# Designing a minibinder against endoribonuclease YbeY

The target is endoribonuclease YbeY from Heteroscleromorpha.

Target sequence: MRGMPVWLKNLQSSVRFGEHLLRLQTNFILGLAGAGRYDVSVVCVESESIRNLNRVYRNVDRATDVLAFPYHEDTEPGALPPVQEEREEDYNLGDVILGISVIREECEREGVKLGHRLPVIFTHGLCHLLGYRHSTPSLTEQMYRREKALLTAFNNSFGTHVAPLTSETNY

Starting binder: EEDYDDYNEEVDKFIAEFEKVFEKAMEKGDDENRTEYIEKKMKELAKKYGIDDDELKKVLSLFKYIISFV

Folding the sequences together gives this model.
């Protein structure tokens, strides 16, 4: 039997948060994206761990809120990766790494609840796994529209009013 | 002052325990009673953890949608 496609592992203890609720929310969002047949790993880590990942893989020695590692590198934005029959690894979209303490600190500065921000950060990471980028104005608009569509459906289901992360300037 | 004012430990414990119920139900592969069993167990656990109707509706919506594609 197929279990829930989002596998969530909490490897940090600095911040107490609703990790089980987040797992459900991430599964819900994955389904909204039409990707419920695919698997995603969500890993919640300490700030030092995500800093090390950012340094090794992005050459930036700084803790960050989210890193995304797509399994399918050249997927067109919004297209689901092609799967070959019986190849289980083709259903792996990749990993979303969450720096929970960094996200909490951002929430404190902005006056936003952590539990409201976590689905937004995941949605941003998921869009990266689905081939979206924000390196140009056109790509940024495309990614924003996808995040907005997903989060609008999420908001309608839960009576929330969260907004896309991608509206920030590209670095 | 804690900046975790939306963390609800009872809701998260409810979800954690209900996830085990959901996984067990999916392992059996019996769908004639599966939805009824899941809903009954969710109500029992909601009473156990004191989950109000608004929170229960939100969690139920999540599980119902997830069931549709797993």
């Amino acid at each position: 039997m197929r279990g829930m496609p989002v596998w969530l592992k909490n490897l940090q203890s600095s911040v107490r948060f609703g990790e089980h609720l987040l797992r459900l929310q991430t599964n819900f969002i994955l389904g909204l994206a039409g990707a419920g047949r695919y698997d995603v790993s969500v890993v919640c880590v300490e700030s030092e761990s995500i800093r090390n990942l950012n340094r090794v893989y992005r050459n930036v020695d700084r803790a960050t809120d989210v890193l995304a590692f797509p399994y399918h590198e050249d997927t067109e934005p919004g297209a689901l990766p092609p799967v070959q029959e019986e190849r289980e690894e083709d259903y792996n979209l990749g990993d979303v790494i969450l720096g929970i303490s960094v996200i909490r600190e951002e929430c404190e500065r902005e006056g936003v609840k952590l539990g409201h921000r976590l689905p937004v950060i995941f949605t941003h990471g998921l869009c990266h796994l689905l081939g979206y980028r924000h390196s140009t104005p056109s790509l940024t608009e495309q990614m924003y529209r996808r995040e907005k569509a997903l989060l609008t459906a999420f908001n309608n289901s839960f009576g929330t009013h969260v907004a896309p992360l991608t509206s920030e300037t590209n670095y | 002052e804690e900046d975790y004012d939306d963390y609800n430990e009872e809701v998260d414990k409810f979800i954690a325990e209900f996830e085990k119920v959901f996984e067990k139900a999916m392992e059996k592969g019996d769908d004639e009673n599966r939805t009824e069993y899941i809903e009954k167990k969710m109500k029992e656990l909601a009473k156990k953890y004191g989950i109000d109707d608004d929170e229960l509706k939100k969690v139920l919506s999540l599980f119902k949608y997830i069931i549709s594609f797993v």

Every structure here is predicted, and each verdict on binding is computed from those structures rather than measured.

## The binder's helices and leading loop

Q: Binder Asp6 touches target Lys113 and Gly115, Glu19 pairs with target Arg23, Leu62 meets target Leu24, Gln25, Phe28 and Phe158, and Phe69 covers target Pro5, Gly31 and Gly36. What happens with leucine, isoleucine, isoleucine and methionine in their respective places?

A: The variant is predicted to bind more weakly, so the starting design remains the incumbent. The hydrogen bond to target Gly115 and salt bridge to Arg23 disappear, and Ile62 misses target Gln25 and Phe28. Any of these losses could contribute.

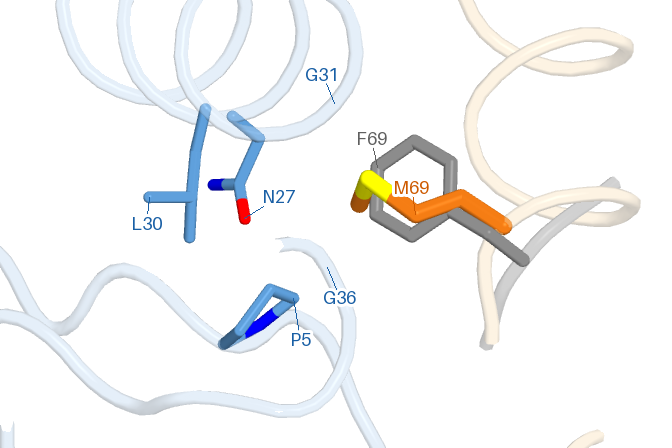
Methionine in place of Phe69 near target Pro5, Gly31 and Gly36, with the old side chain gray, the new orange and target residues blue. Here and below, any dashes link polar atoms that lie close in one sampled model; the description keeps to bonds found in a majority of the models.

Q: Binder Glu9 pairs with target Arg16, Asp12 hydrogen-bonds to the backbone of target Glu19, His20 and Leu21, and Arg34 has no lasting contact. What about alanine in place of Glu9, proline of Asp12, tryptophan of Arg34 and tyrosine of Phe69?

A: Binding is far less likely, by the model, and no reliable arrangement emerges. Asp12 appears to cap the start of a target helix by accepting hydrogen bonds from exposed amides, which proline's side chain cannot do.

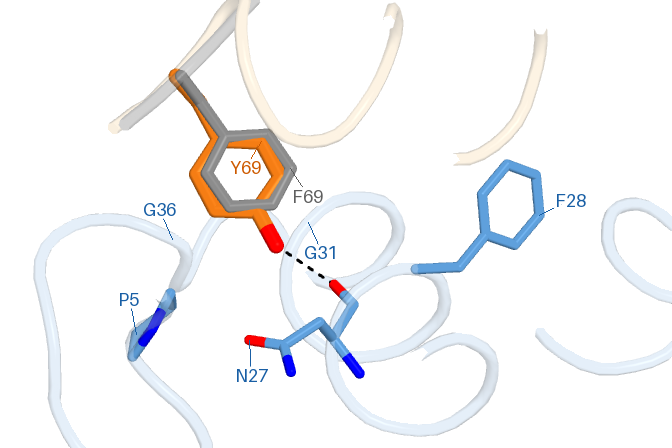
Tyrosine in place of Phe69, near target Pro5, Gly31 and Gly36.

Q: Binder Tyr4 hydrogen-bonds to target Arg104, and Tyr65 to the backbone of target Gly31 and Leu32. How does phenylalanine in place of each fare?

A: Predicted binding is about the same, and the incumbent stays. Phe4 shifts to target Glu108 and Gly111, while Phe65 retains the ring's packing, suggesting that both hydroxyls are dispensable.

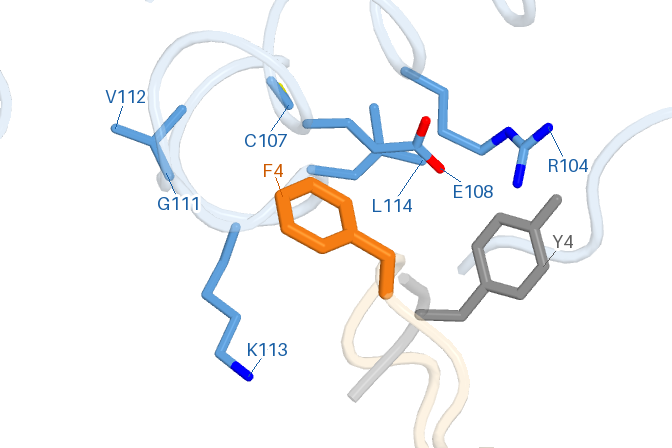
Phenylalanine in place of Tyr4, near target Arg104, Glu108 and Gly111.

Q: What follows from aspartate in place of Glu2, which lacks a stable partner, and valine in place of Ile15, which touches target His20, Leu21 and Leu24?

A: Expected affinity hardly moves, and neither mutation is kept. Val15 reaches only target His20, so the fuller packing may add little.

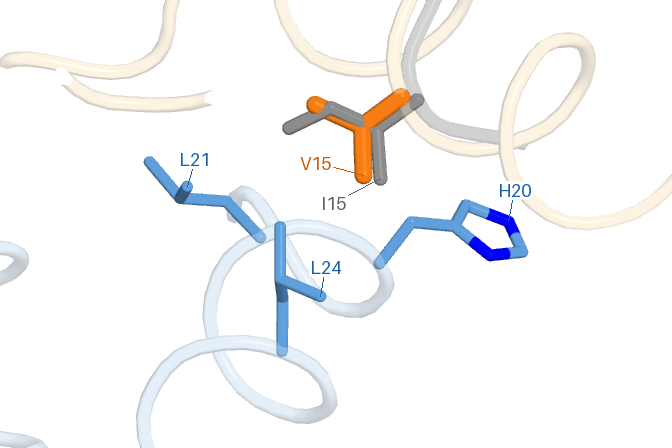
Valine in place of Ile15, near target His20, Leu21 and Leu24.

Q: Binder Leu62 and Tyr65 both lean on target Phe28. What comes of alanine in place of Leu62 and phenylalanine in place of Tyr65?

A: This is a predicted gain, and it becomes the incumbent. Ala62 gives up target Gln25 but retains Leu24, Phe28 and Phe158; Phe65 rests on target Phe28, Gly31 and Leu32. Alanine may let the helix seat more comfortably, though neither mutation is tested alone.

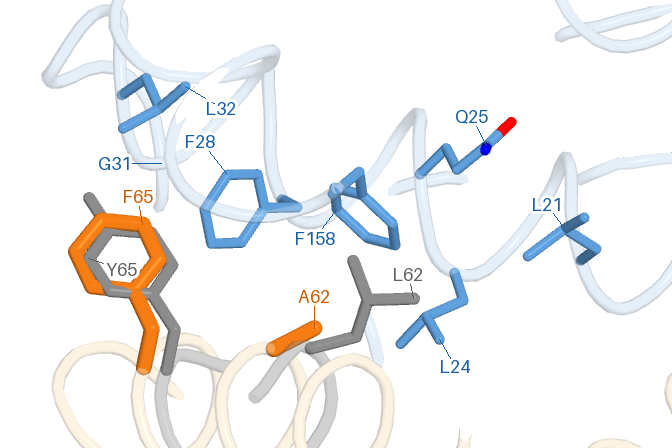
Alanine in place of Leu62 and phenylalanine in place of Tyr65, near target Leu24, Phe28 and Phe158.

## Along the target helix from Glu19 to Leu32

Q: Binder Asp5 now touches target Arg104, Ala16 meets target His20, and Ile66 contacts target Met4, Asn27 and Phe28. What about serine in place of Asp5, leucine of both Ala16 and Phe65, and phenylalanine of Ile66?

A: A large predicted loss follows. Leu65 loses target Gly31, and Phe66 leaves target Asn27 and Phe28, touching only Met4 and Pro5. The bulky ring may fit poorly against the helix, although the other mutations could share responsibility.

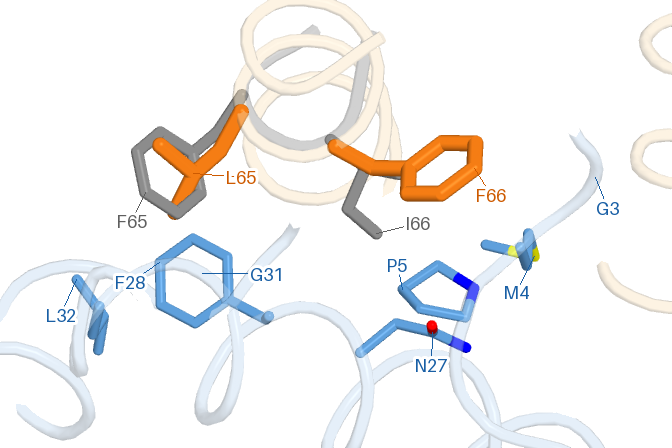
Phenylalanine in place of Ile66 and leucine in place of Phe65, near target Met4, Pro5 and Phe28.

Q: Binder Asp6 bonds to the backbone of target Gly115, and Asp12 to the start of the target helix. How do serine in place of Asp6 and threonine in place of Asp12 compare?

A: They are expected to reduce affinity sharply. Ser6 holds no steady contact and Thr12 only grazes target His20. Short, neutral side chains apparently cannot reproduce the carboxylates' backbone bonds.

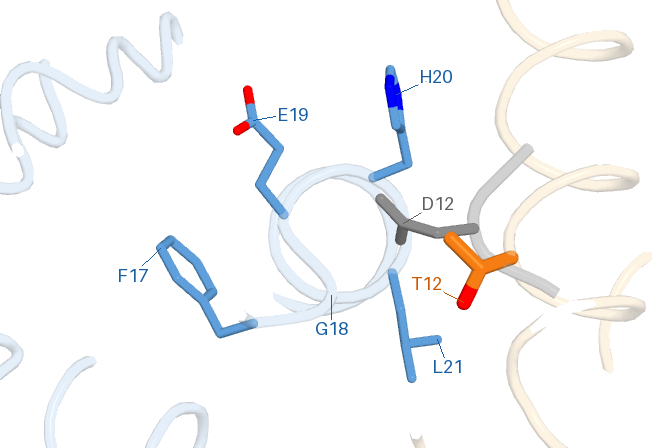
Threonine in place of Asp12, near target Glu19, His20 and Leu21.

Q: Binder Ile15 touches target His20 and Leu21, while Phe65 covers target Phe28, Gly31 and Leu32. What do leucine in place of Ile15 and tryptophan in place of Phe65 do?

A: The variant is a comparable predicted binder and is not adopted. Both positions keep their partners, suggesting room for similar chemistry in a different shape.

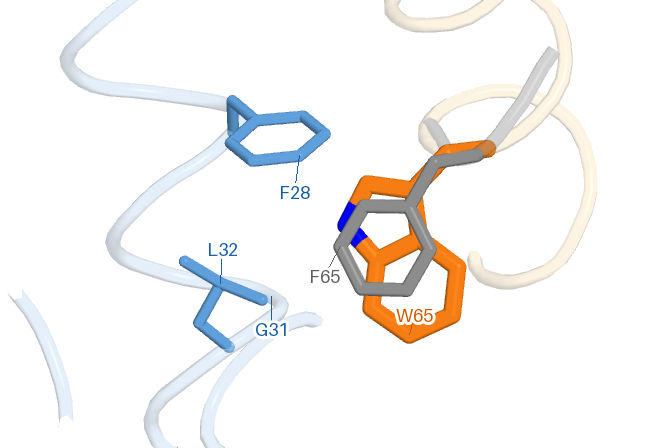
Tryptophan in place of Phe65, near target Phe28, Gly31 and Leu32.

Q: Binder Phe22 rests on target Met4, and Val70 brushes the target's N-terminus. What happens with isoleucine in place of Phe22 and glutamine in place of Val70?

A: The prediction is essentially unchanged, so the incumbent stands. Ile22 loses target Met4, apparently a minor contact, and Gln70 remains peripheral.

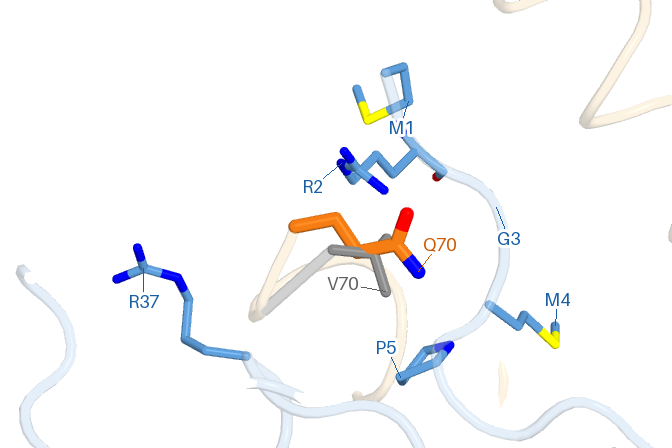
Glutamine in place of Val70, near target Met1 through Pro5.

Q: Binder Glu19 bonds to target His20 and Arg23. What about phenylalanine in its place, with threonine in place of the capping Asp12, asparagine of Phe22 and valine of Phe65?

A: This is a much poorer predicted binder. The model cannot place it reliably, so contacts offer no explanation, though losing the cap is again a plausible cause.

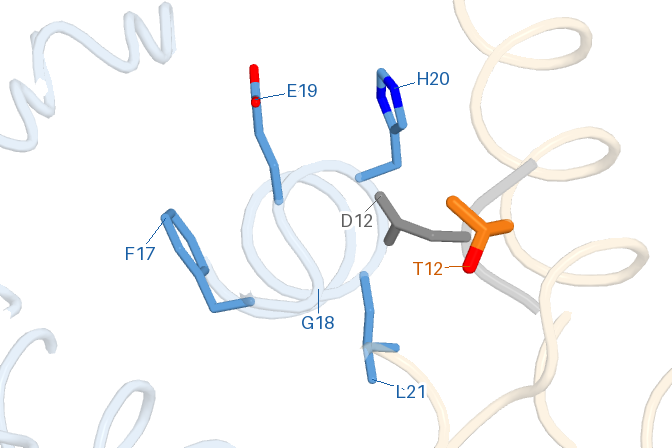
Threonine in place of Asp12, near target Gly18 through Leu21.

Q: Binder Phe69 spans target Pro5, Gly31 and Gly36. How does glutamine in its place fare, alongside valine in place of Ile15?

A: Modelled binding holds level, and neither mutation is retained. Val15 touches target His20, Leu21 and Leu24, while Gln69 keeps only target Gly31, hinting that the ring is optional.

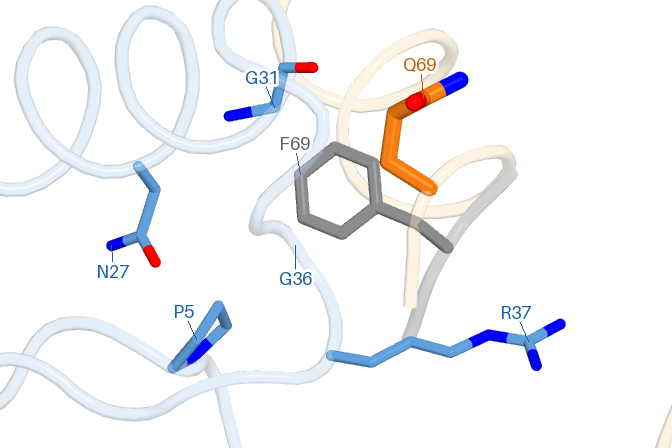
Glutamine in place of Phe69, near target Pro5, Gly31 and Gly36.

Q: What about alanine in place of that same Phe69, with isoleucine in place of Val59, which touches target Leu24?

A: Expected affinity is similar, leaving the incumbent in place. Both new residues merely skim the target. Binder Val70 picks up target Pro5, perhaps compensating.

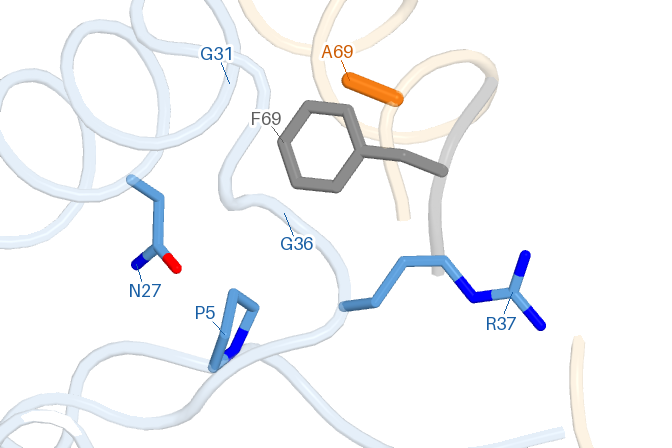
Alanine in place of Phe69, near target Gly31, Gly36 and Arg37.

## The leading loop and neighbouring helix contacts

Q: Binder Asp6 contacts target Lys113 and Gly115, and Phe63 lies against target Met4 and Leu24. What follows from glutamine in place of Asp6 and glutamate in place of Phe63?

A: The variant is less likely to bind, by the model. Gln6 switches to target His116, and Glu63 keeps only target Leu24. Losing the backbone bond or putting charge against leucine could each be costly.

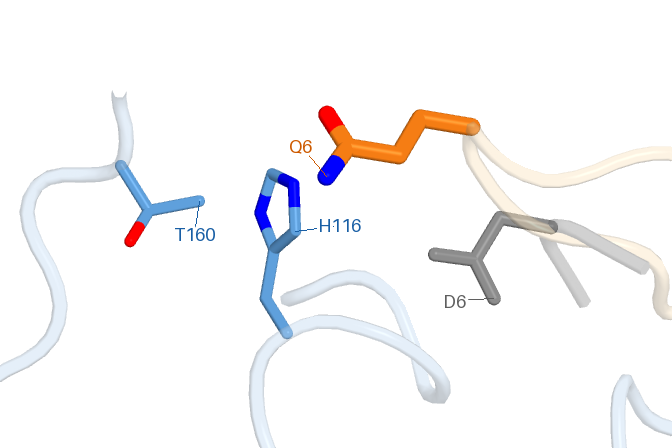
Glutamine in place of Asp6, near target His116 and Thr160, with the old binder laid onto the new pose.

Q: Binder Tyr4 contacts target Glu108 and Leu114. What about phenylalanine in its place, glutamate in place of both backbone-binding Asp6 and Asp12, and glutamine in place of Val70?

A: There is no clear predicted change, and the incumbent remains. Phe4 disengages, but Glu6 bonds to the backbone of target Leu114 and Gly115, and Glu12 preserves the cap. The carboxylate seems to matter more than side-chain length.

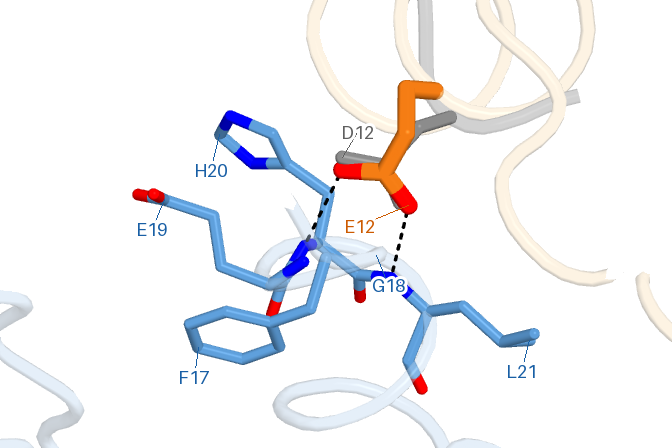
Glutamate in place of Asp12, near target Glu19, His20 and Leu21.

Q: Binder Ile15, Val59 and Phe65 all line the target helix. How do tyrosine, phenylalanine and isoleucine in their respective places fare, with threonine in place of Tyr4?

A: Weaker binding is predicted. Thr4 keeps the backbone bond to target Leu114, but Ile65 reaches only target Phe28. Binder Asp12 loses its bond to target Glu19, and Ala62 and Phe63 leave target Leu24, possibly displaced by the added bulk.

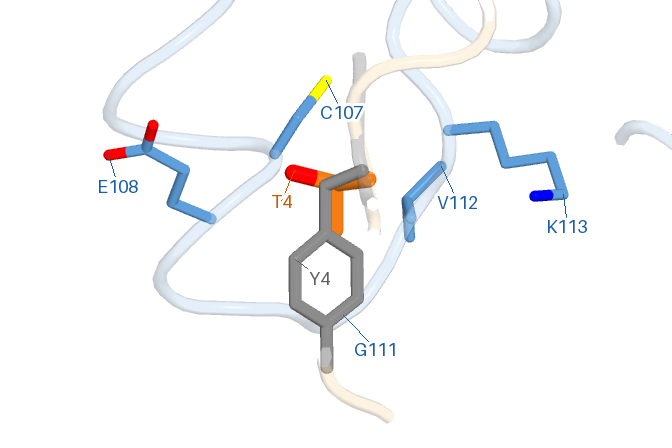
Threonine in place of Tyr4, near target Gly111 and Val112.

Q: Binder Tyr4 and Asp5 sit near target Glu108, Ala16 touches target His20, and Met26 has no regular partner. What about phenylalanine in place of Tyr4, glycine of Asp5, lysine of Ala16 and leucine of Met26?

A: The variant is predicted to bind more tightly and becomes the incumbent. Phe4 moves onto target Leu21 and Phe158, Gly5 hydrogen-bonds to target Gly115 and His116, Asp3 bonds to target His116, and Asp6 forms a salt bridge with target Lys113. Lys16 stays on target His20, while Leu26 reaches target Met1.

Earlier variants carrying Phe4 show no predicted gain, so context probably matters. Glycine may free the loop to rearrange while removing repulsion from target Glu108, but its contribution is not isolated.

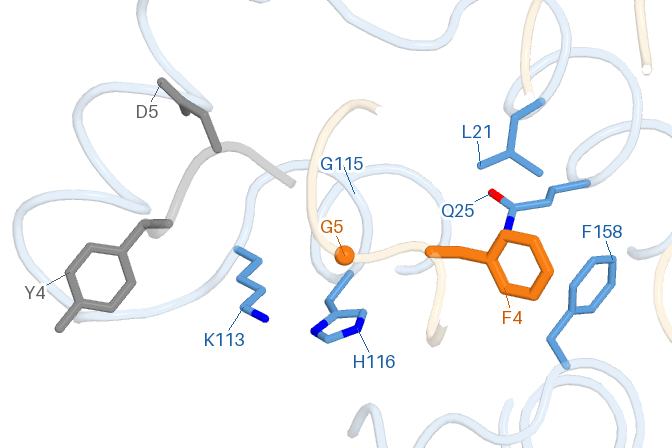
Phenylalanine in place of Tyr4 and glycine in place of Asp5, near target Leu21, Gly115, His116 and Phe158, with the old binder laid onto the new pose.

## The whole interface

The best design carries Phe4, Gly5, Lys16, Leu26, Ala62 and Phe65. It is a far better predicted binder than the start, with a confidently modelled interface.

Final sequence: EEDFGDYNEEVDKFIKEFEKVFEKALEKGDDENRTEYIEKKMKELAKKYGIDDDELKKVLSAFKFIISFV

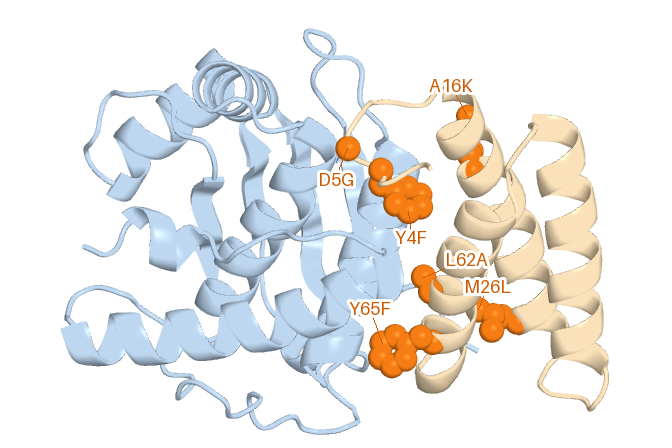
The final complex, with the target pale blue, the binder pale orange and side chains that differ from the start as orange spheres.

The predictions favor a carboxylate at binder position 12, capping the target helix at Glu19 to Leu21, and another at position 6, near target Lys113. Every variant lacking either is a predicted loss, though each also carries other mutations.

Along target Leu24 to Leu32, they favor a small residue at binder position 62, hydrophobic Phe63 and Ile66, and an aromatic ring at 65. In the binder's loop, they favor Phe4 together with a flexible Gly5. Positions 22, 69 and 70 appear more forgiving, and 15 accepts several aliphatic side chains.

With the caution that these mutations come in groups, the predictions argue against neutral residues at binder positions 6 and 12, negative charge at 63, aliphatic residues at 65, and bulky rings at 15, 59 or 66.